The binder covers a surface of the NIF system FeS cluster assembly NifU C-terminal domain-containing protein where a helix runs beside strands and loops, mixing exposed hydrophobic side chains with acidic and basic ones. The binder is an antibody Fv. All structures and binding effects described here come from prediction, not measurement.

Target: MNAPASSRTSSHDARAQRLERIREVVDARVRPDLNADGGDVEVVGIDEDDIVQIRLLGACQGCVSSVHTTTMLVEKAVKAEVPEVRFLEAIP

Starting design: VH: QVQLQQSGPRLVRPSQTLSLTCAISGDSGSIRKSPWSWIRQSPSRGLEWLGRTIARSSRRNDYAVSVKSRITVNPDTSRNQFTLQLNSVTPEDTALYYCARVKNLFAYMAIWGQGTLVTVSS VL: QSALTQPASVSGSPGQSITISCTGTSSDIGDFDFVSWYQQHPDKAPKVLLYEADKRASGVSSRFSGSKSGNTASLTISGLQAEDQADYHCSSPEDTNDPVFGGGTKLTVL

Numbering is sequential along each chain, not by an antibody scheme. Binder residues are marked VH or VL, and unmarked residues belong to the target. Its helical face runs from S65 to K79, with D47, D49, I51 and the stretch from R86 to I91 alongside. Each trial is made from and compared with the reference, the best design so far, which at first is the starting design.

Trial 1. Does VH P35T/L105F do anything to predicted binding?

Result: Yes, it weakens it greatly. In the reference, VH P35 rests on F87, while VH L105 lies against T71 and makes a backbone hydrogen bond to E75. The variant cannot be placed reliably, so neither substitution can be singled out. Both are dropped.

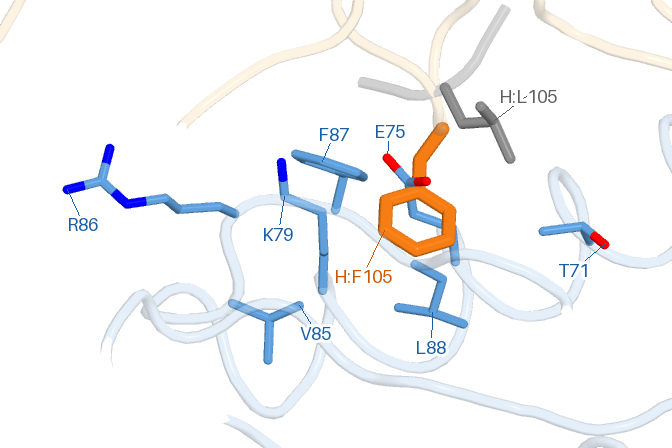
VH L105F laid onto the reference pose near target T71, E75 and F87, with the old side chain gray, the new one orange and target residues blue. Dashes in these pictures mark polar contacts in a single prediction; some don't hold up in repeat predictions, and the text doesn't count them.

Trial 2. Is the binder predicted to be weaker or stronger with VH R56Y and VL F32Y/F34V?

Result: Much weaker. VH R56 forms salt bridges with D47, D49 and E89, which neutral tyrosine cannot reproduce, and the two VL phenylalanines cover T69, M72 and L73. Lost charge pairing or poorer packing could be responsible, but the variant has no dependable pose to check. The reference stands.

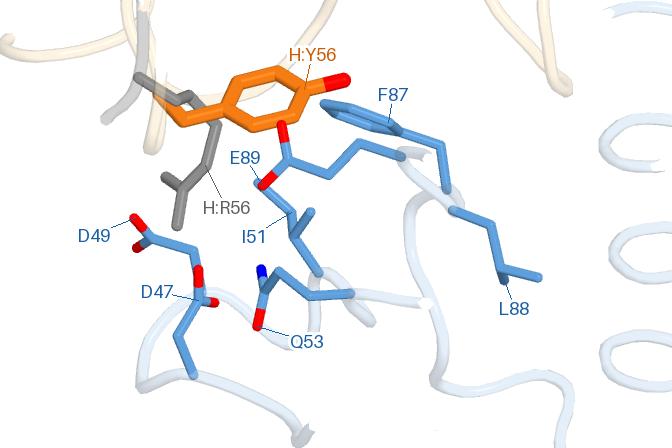
VH R56Y laid onto the reference pose beside target D47, D49, I51 and E89.

Trial 3. Gain, loss or no change from VH S34T/R60F with VL P93Y?

Result: A large predicted loss. Beforehand, VH S34 grazes F87, VH R60 hydrogen-bonds to H68 and VL P93 sits against M72. A phenylalanine side chain cannot supply that hydrogen bond, though the variant's placement is too uncertain to establish a cause. Nothing is kept.

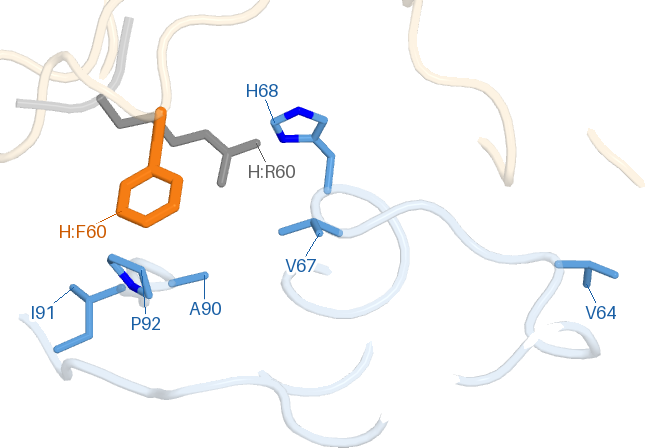
VH R60F near target V67, H68 and I91.

Trial 4. Up, down or flat: binding after VH F106L with VL T96D/N97S?

Result: Up, by prediction. VH L106 keeps the phenylalanine's contact with M72 but gives up H68. VL S97 meets H68 as the asparagine does, and VL 96 shifts its light touch from S65 and H68 to S66. Elsewhere, VH K33 gains a salt bridge with D49 and VL F34 reaches K76, while VH N104 loses its hydrogen bond to K79. The benefit may therefore come from the interface resettling. This variant becomes the reference.

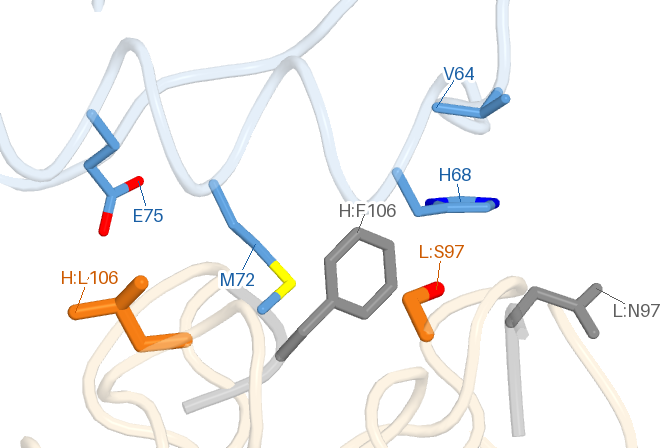
VL N97S and VH F106L with target H68, M72 and E75.

Trial 5. Does the binder bind better with VH K33L and VL D33S/E94D?

Result: No, it is predicted to bind about the same. VH L33 still lies against D49 and R86, losing both the salt bridge to the first and the like-charge encounter with the second. VL S33 gives up the salt bridge to K76, and VL D94 loses a faint contact with T69. Relieved repulsion may offset the lost attractions, or these bridges may contribute little. The reference is unchanged.

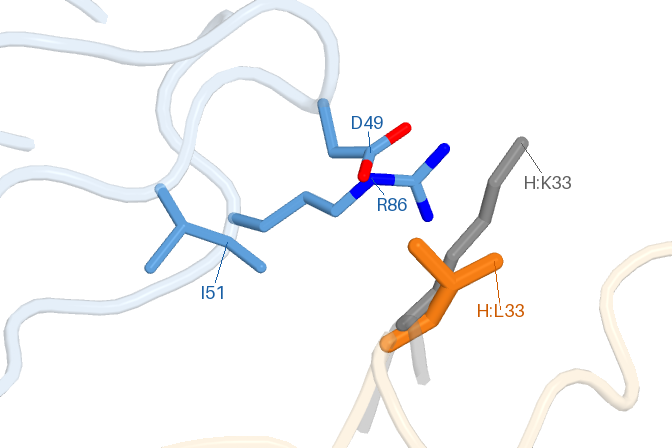
VH K33L beside target D49, I51 and R86.

Trial 6. Is the VH S34F/R56Y variant expected to keep, gain or lose binding?

Result: Likely to lose a great deal. In the reference, VH S34 only brushes F87, whereas VH R56 pairs with D47, D49 and E89 and leans on I51 and F87. No trustworthy pose emerges, and the pair is discarded. A second large loss involving VH R56Y suggests that the charge matters, although bulk at VH 34 could also hurt.

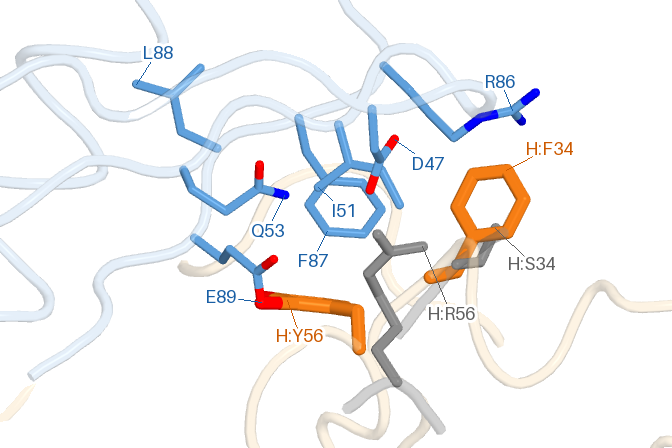
VH R56Y and VH S34F near target D47, R86, F87 and E89.

Trial 7. Does VH R32N with VL F34Y/D96P affect predicted binding at all?

Result: Yes, it weakens it. VL Y34 stays on M72 and hydrogen-bonds to its backbone, but loses the phenylalanine's packing against L73 and K76. The other two positions make only glancing contacts before and after. VL D95 also loses a backbone hydrogen bond to T69, and VH N104 comes off E75. The new bond perhaps fails to repay these losses, and the reference stays.

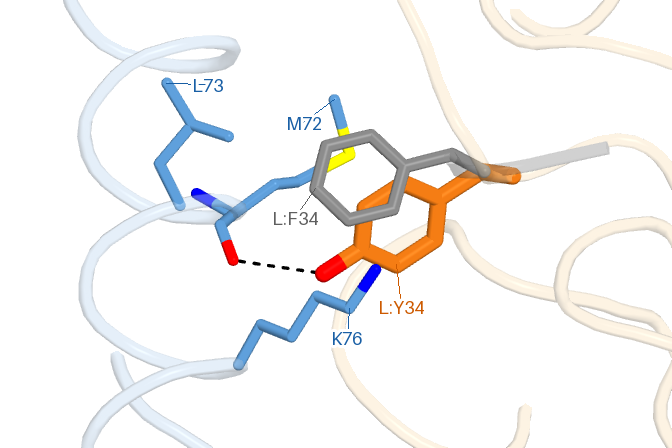
VL F34Y with target M72, L73 and K76.

Trial 8. Would VH S58P with VL D96N/S97M make this a weaker or a stronger binder?

Result: A weaker one, as modelled. Proline removes the hydrogen bond from VH S58 to E89 and may strain the loop. VL M97 extends that position's packing from H68 to T69 and M72, VL N96 skims S65 and H68 instead of S66, and VH N104 trades contact with E75 for a hydrogen bond to K79. The wider packing apparently does not compensate, so the set is dropped.

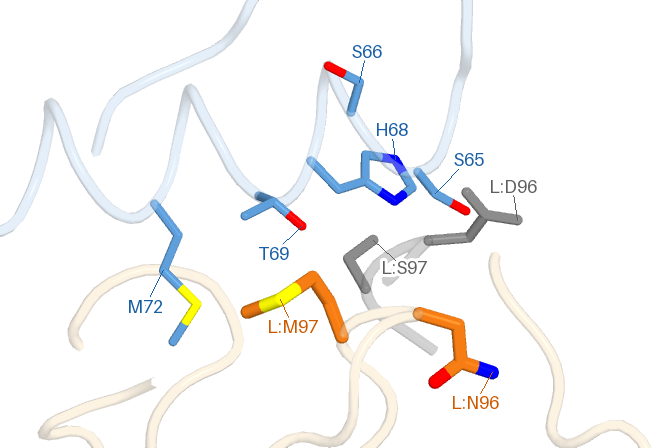
VL S97M and VL D96N near target S65, H68, T69 and M72.

Trial 9. Gain, loss or no change from VH R52S/K103E with VL F32T?

Result: A predicted loss. VL T32 lacks the phenylalanine's contacts with T69 and L73, VH S52 no longer grazes H68, and VH E103 stays peripheral, near K79 and R86. VH L106 also leaves M72. Thinner hydrophobic coverage of the helix is a plausible cause, even though VH R101 no longer sits close to the like-charged R86. The reference holds.

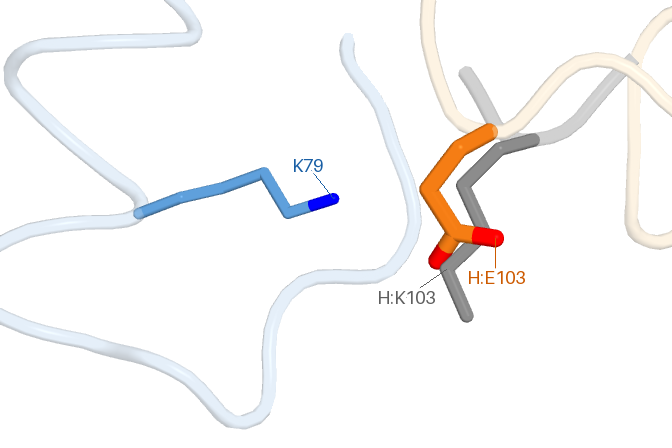
VH K103E near target K79.

Trial 10. Up, down or flat: binding after VH K33Y/I54R/R60N?

Result: Down, by prediction. VH Y33 keeps the packing against D49 and R86 without the salt bridge. VH R54 settles on F87, and VH N60 hydrogen-bonds to E89, both replacing marginal contacts. VH R32 takes over the bridge to D49, while VH S58 loses its bond to E89. These exchanges do not clearly explain the decline, and none is carried forward.

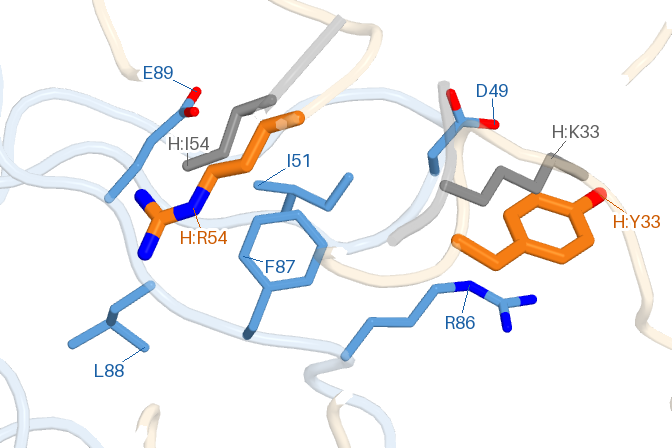
VH K33Y and VH I54R with target D49, R86, F87 and E89.

Trial 11. Does the binder bind better with VH R56H and VL F32S/D33Y?

Result: No, it is predicted to bind far worse. Histidine is shorter than arginine and mostly neutral, so it is unlikely to span D47, D49 and E89. The VL substitutions remove the ring on T69 and L73 and the charge facing K76. With no reliable pose, the blame cannot be divided, and the reference remains.

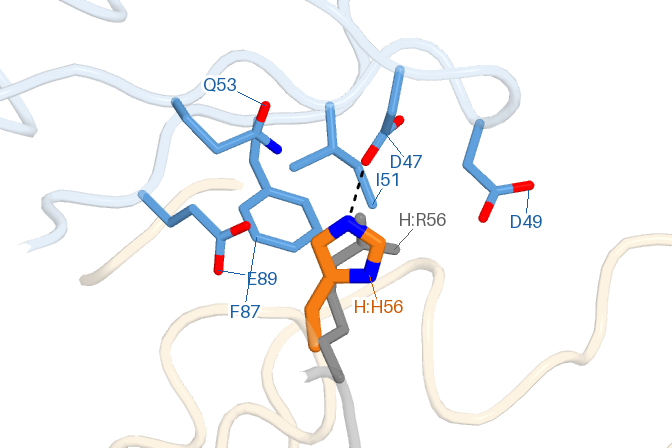
VH R56H beside target D47, D49, I51 and E89.

Trial 12. Should the VH S34D/R52S/L105H variant be expected to keep, gain or lose binding?

Result: Likely to gain. VH D34 replaces a faint touch on F87 with a salt bridge to R86. VH H105 retains the leucine's contact with T71 and backbone bond to E75, adds packing against H68 and M72, and hydrogen-bonds to H68 and the L88 backbone. VH S52 makes no steady contact. Nearby, VH D62 gains a hydrogen bond to H68, and VH N104 regains its bond to K79. The aspartate and histidine are plausible contributors, though neither is tested alone. All three substitutions enter the reference.

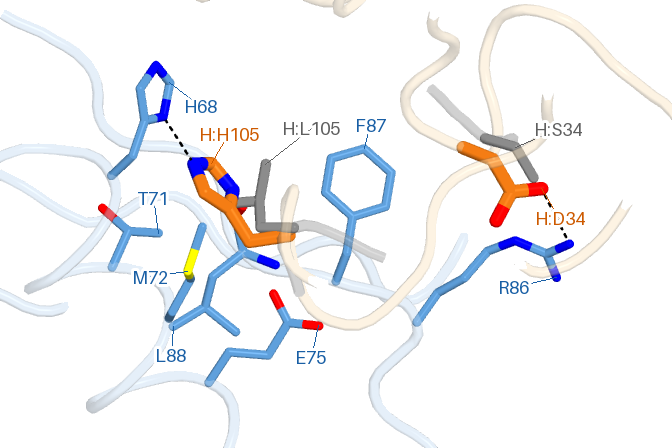
VH L105H and VH S34D with target H68, M72, E75, R86 and L88.

Trial 13. Does VH N104G with VL P93W do anything to predicted binding?

Result: Yes, it strengthens it. Where proline meets only M72, VL W93 spreads across H68, T69 and M72. VH G104 gives up the hydrogen bond to K79 and only skims the target. The broad indole may cover the helix better, and glycine may relax its loop, but their effects are not separated. Both are carried forward.

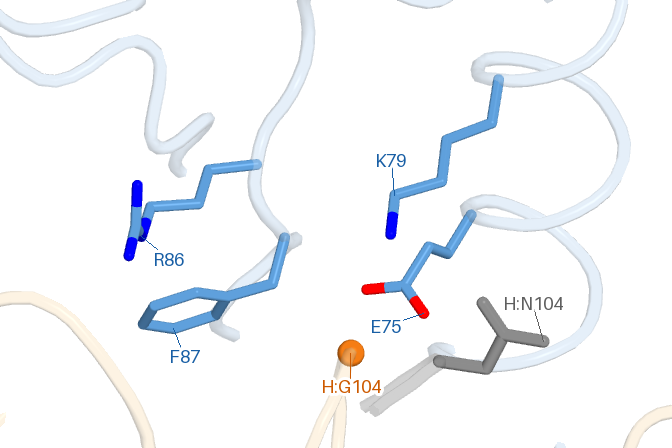
VH N104G near target E75, K79, R86 and F87.

Trial 14. Is the binder predicted to be weaker or stronger with VL F32L/D98Y?

Result: Weaker. In this reference neither position holds a steady target contact, and neither gains one. Across the interface, VH R56 loses its packing against E89 and VH S58 its backbone bond to the same residue. The effect may be indirect, since local contacts do not explain it. The reference stands.

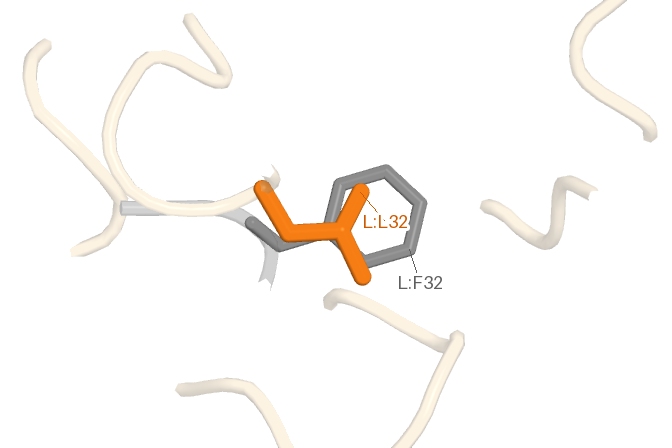
VL F32L, with no target residue close enough to be drawn.

Trial 15. Gain, loss or no change from VH P35I/H105N with VL W93P?

Result: A predicted loss. VH I35 loosens the contact with F87, and VL P93 again reaches only M72. VH N105 keeps the backbone bonds and adds a hydrogen bond to E75, but lets go of H68 and T71. VH D62 also leaves H68, so reduced coverage of that residue may be the cause. None of these substitutions is kept.

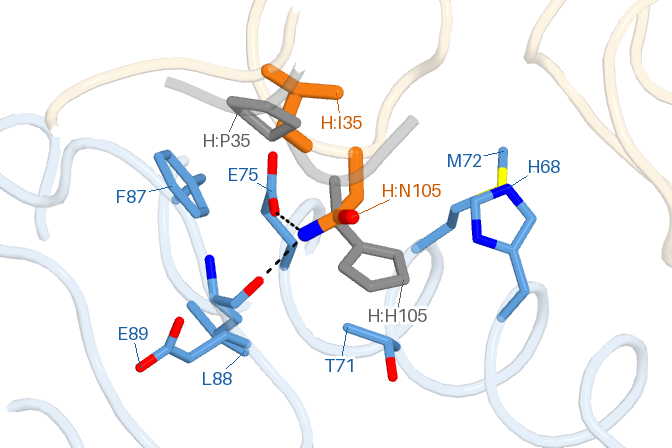
VH H105N and VH P35I with target H68, T71, E75 and F87.

Trial 16. Up, down or flat: binding after VH A55H/L106V?

Result: Far down, by prediction. The shorter VH V106 loses the leucine's contact with H68, while VH 55 has no steady target contact in either form. VH K33 loses a backbone bond to R86 and comes close to its charge, and VH R56 and VH S58 loosen on E89. Histidine might distort their loop, but the contacts only partly explain so large a fall. The pair is dropped.

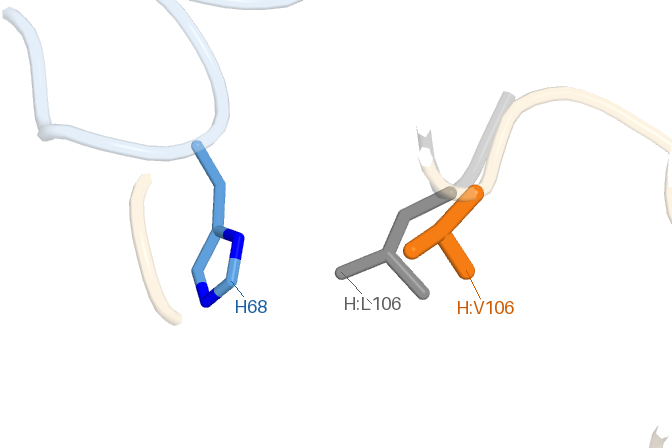
VH L106V near target H68.

The best design overall is the one from trial 13, carrying VH S34D/R52S/N104G/L105H/F106L and VL P93W/T96D/N97S. It is predicted to bind far better than the starting design, and its interface is modelled with moderate confidence.

Final design: VH: QVQLQQSGPRLVRPSQTLSLTCAISGDSGSIRKDPWSWIRQSPSRGLEWLGSTIARSSRRNDYAVSVKSRITVNPDTSRNQFTLQLNSVTPEDTALYYCARVKGHLAYMAIWGQGTLVTVSS VL: QSALTQPASVSGSPGQSITISCTGTSSDIGDFDFVSWYQQHPDKAPKVLLYEADKRASGVSSRFSGSKSGNTASLTISGLQAEDQADYHCSSWEDDSDPVFGGGTKLTVL

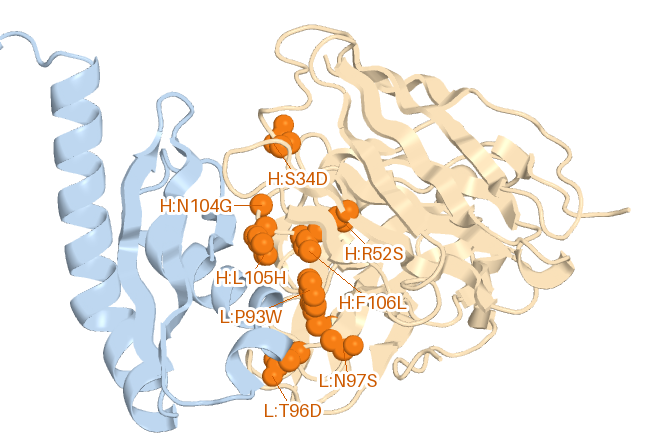
The final complex, with the target pale blue, the binder pale orange and the side chains that differ from the start as orange spheres.

Because substitutions always come in groups here, preferences at single positions are inferences. On the strands and loops, the predictions favor complementary charge: arginine at VH 56 facing D47 and D49, and aspartate at VH 34 facing R86. Serine at VH 58 supplies hydrogen bonding to E89, and proline at VH 35 covers F87.

On the helix, they favor broad packing with well-placed polar groups: histidine at VH 105, leucine at VH 106 and tryptophan at VL 93 around H68 and M72, with phenylalanine at VL 34 across M72, L73 and K76. Small residues are accepted at VH 52, VH 104 and VL 97, and the salt bridge from VL D33 appears dispensable in at least one combination.

The predictions argue against removing the charge at VH 56, placing proline at VH 58, enlarging VH 55 while shortening VH 106, or thinning the coverage of H68, M72 and L73.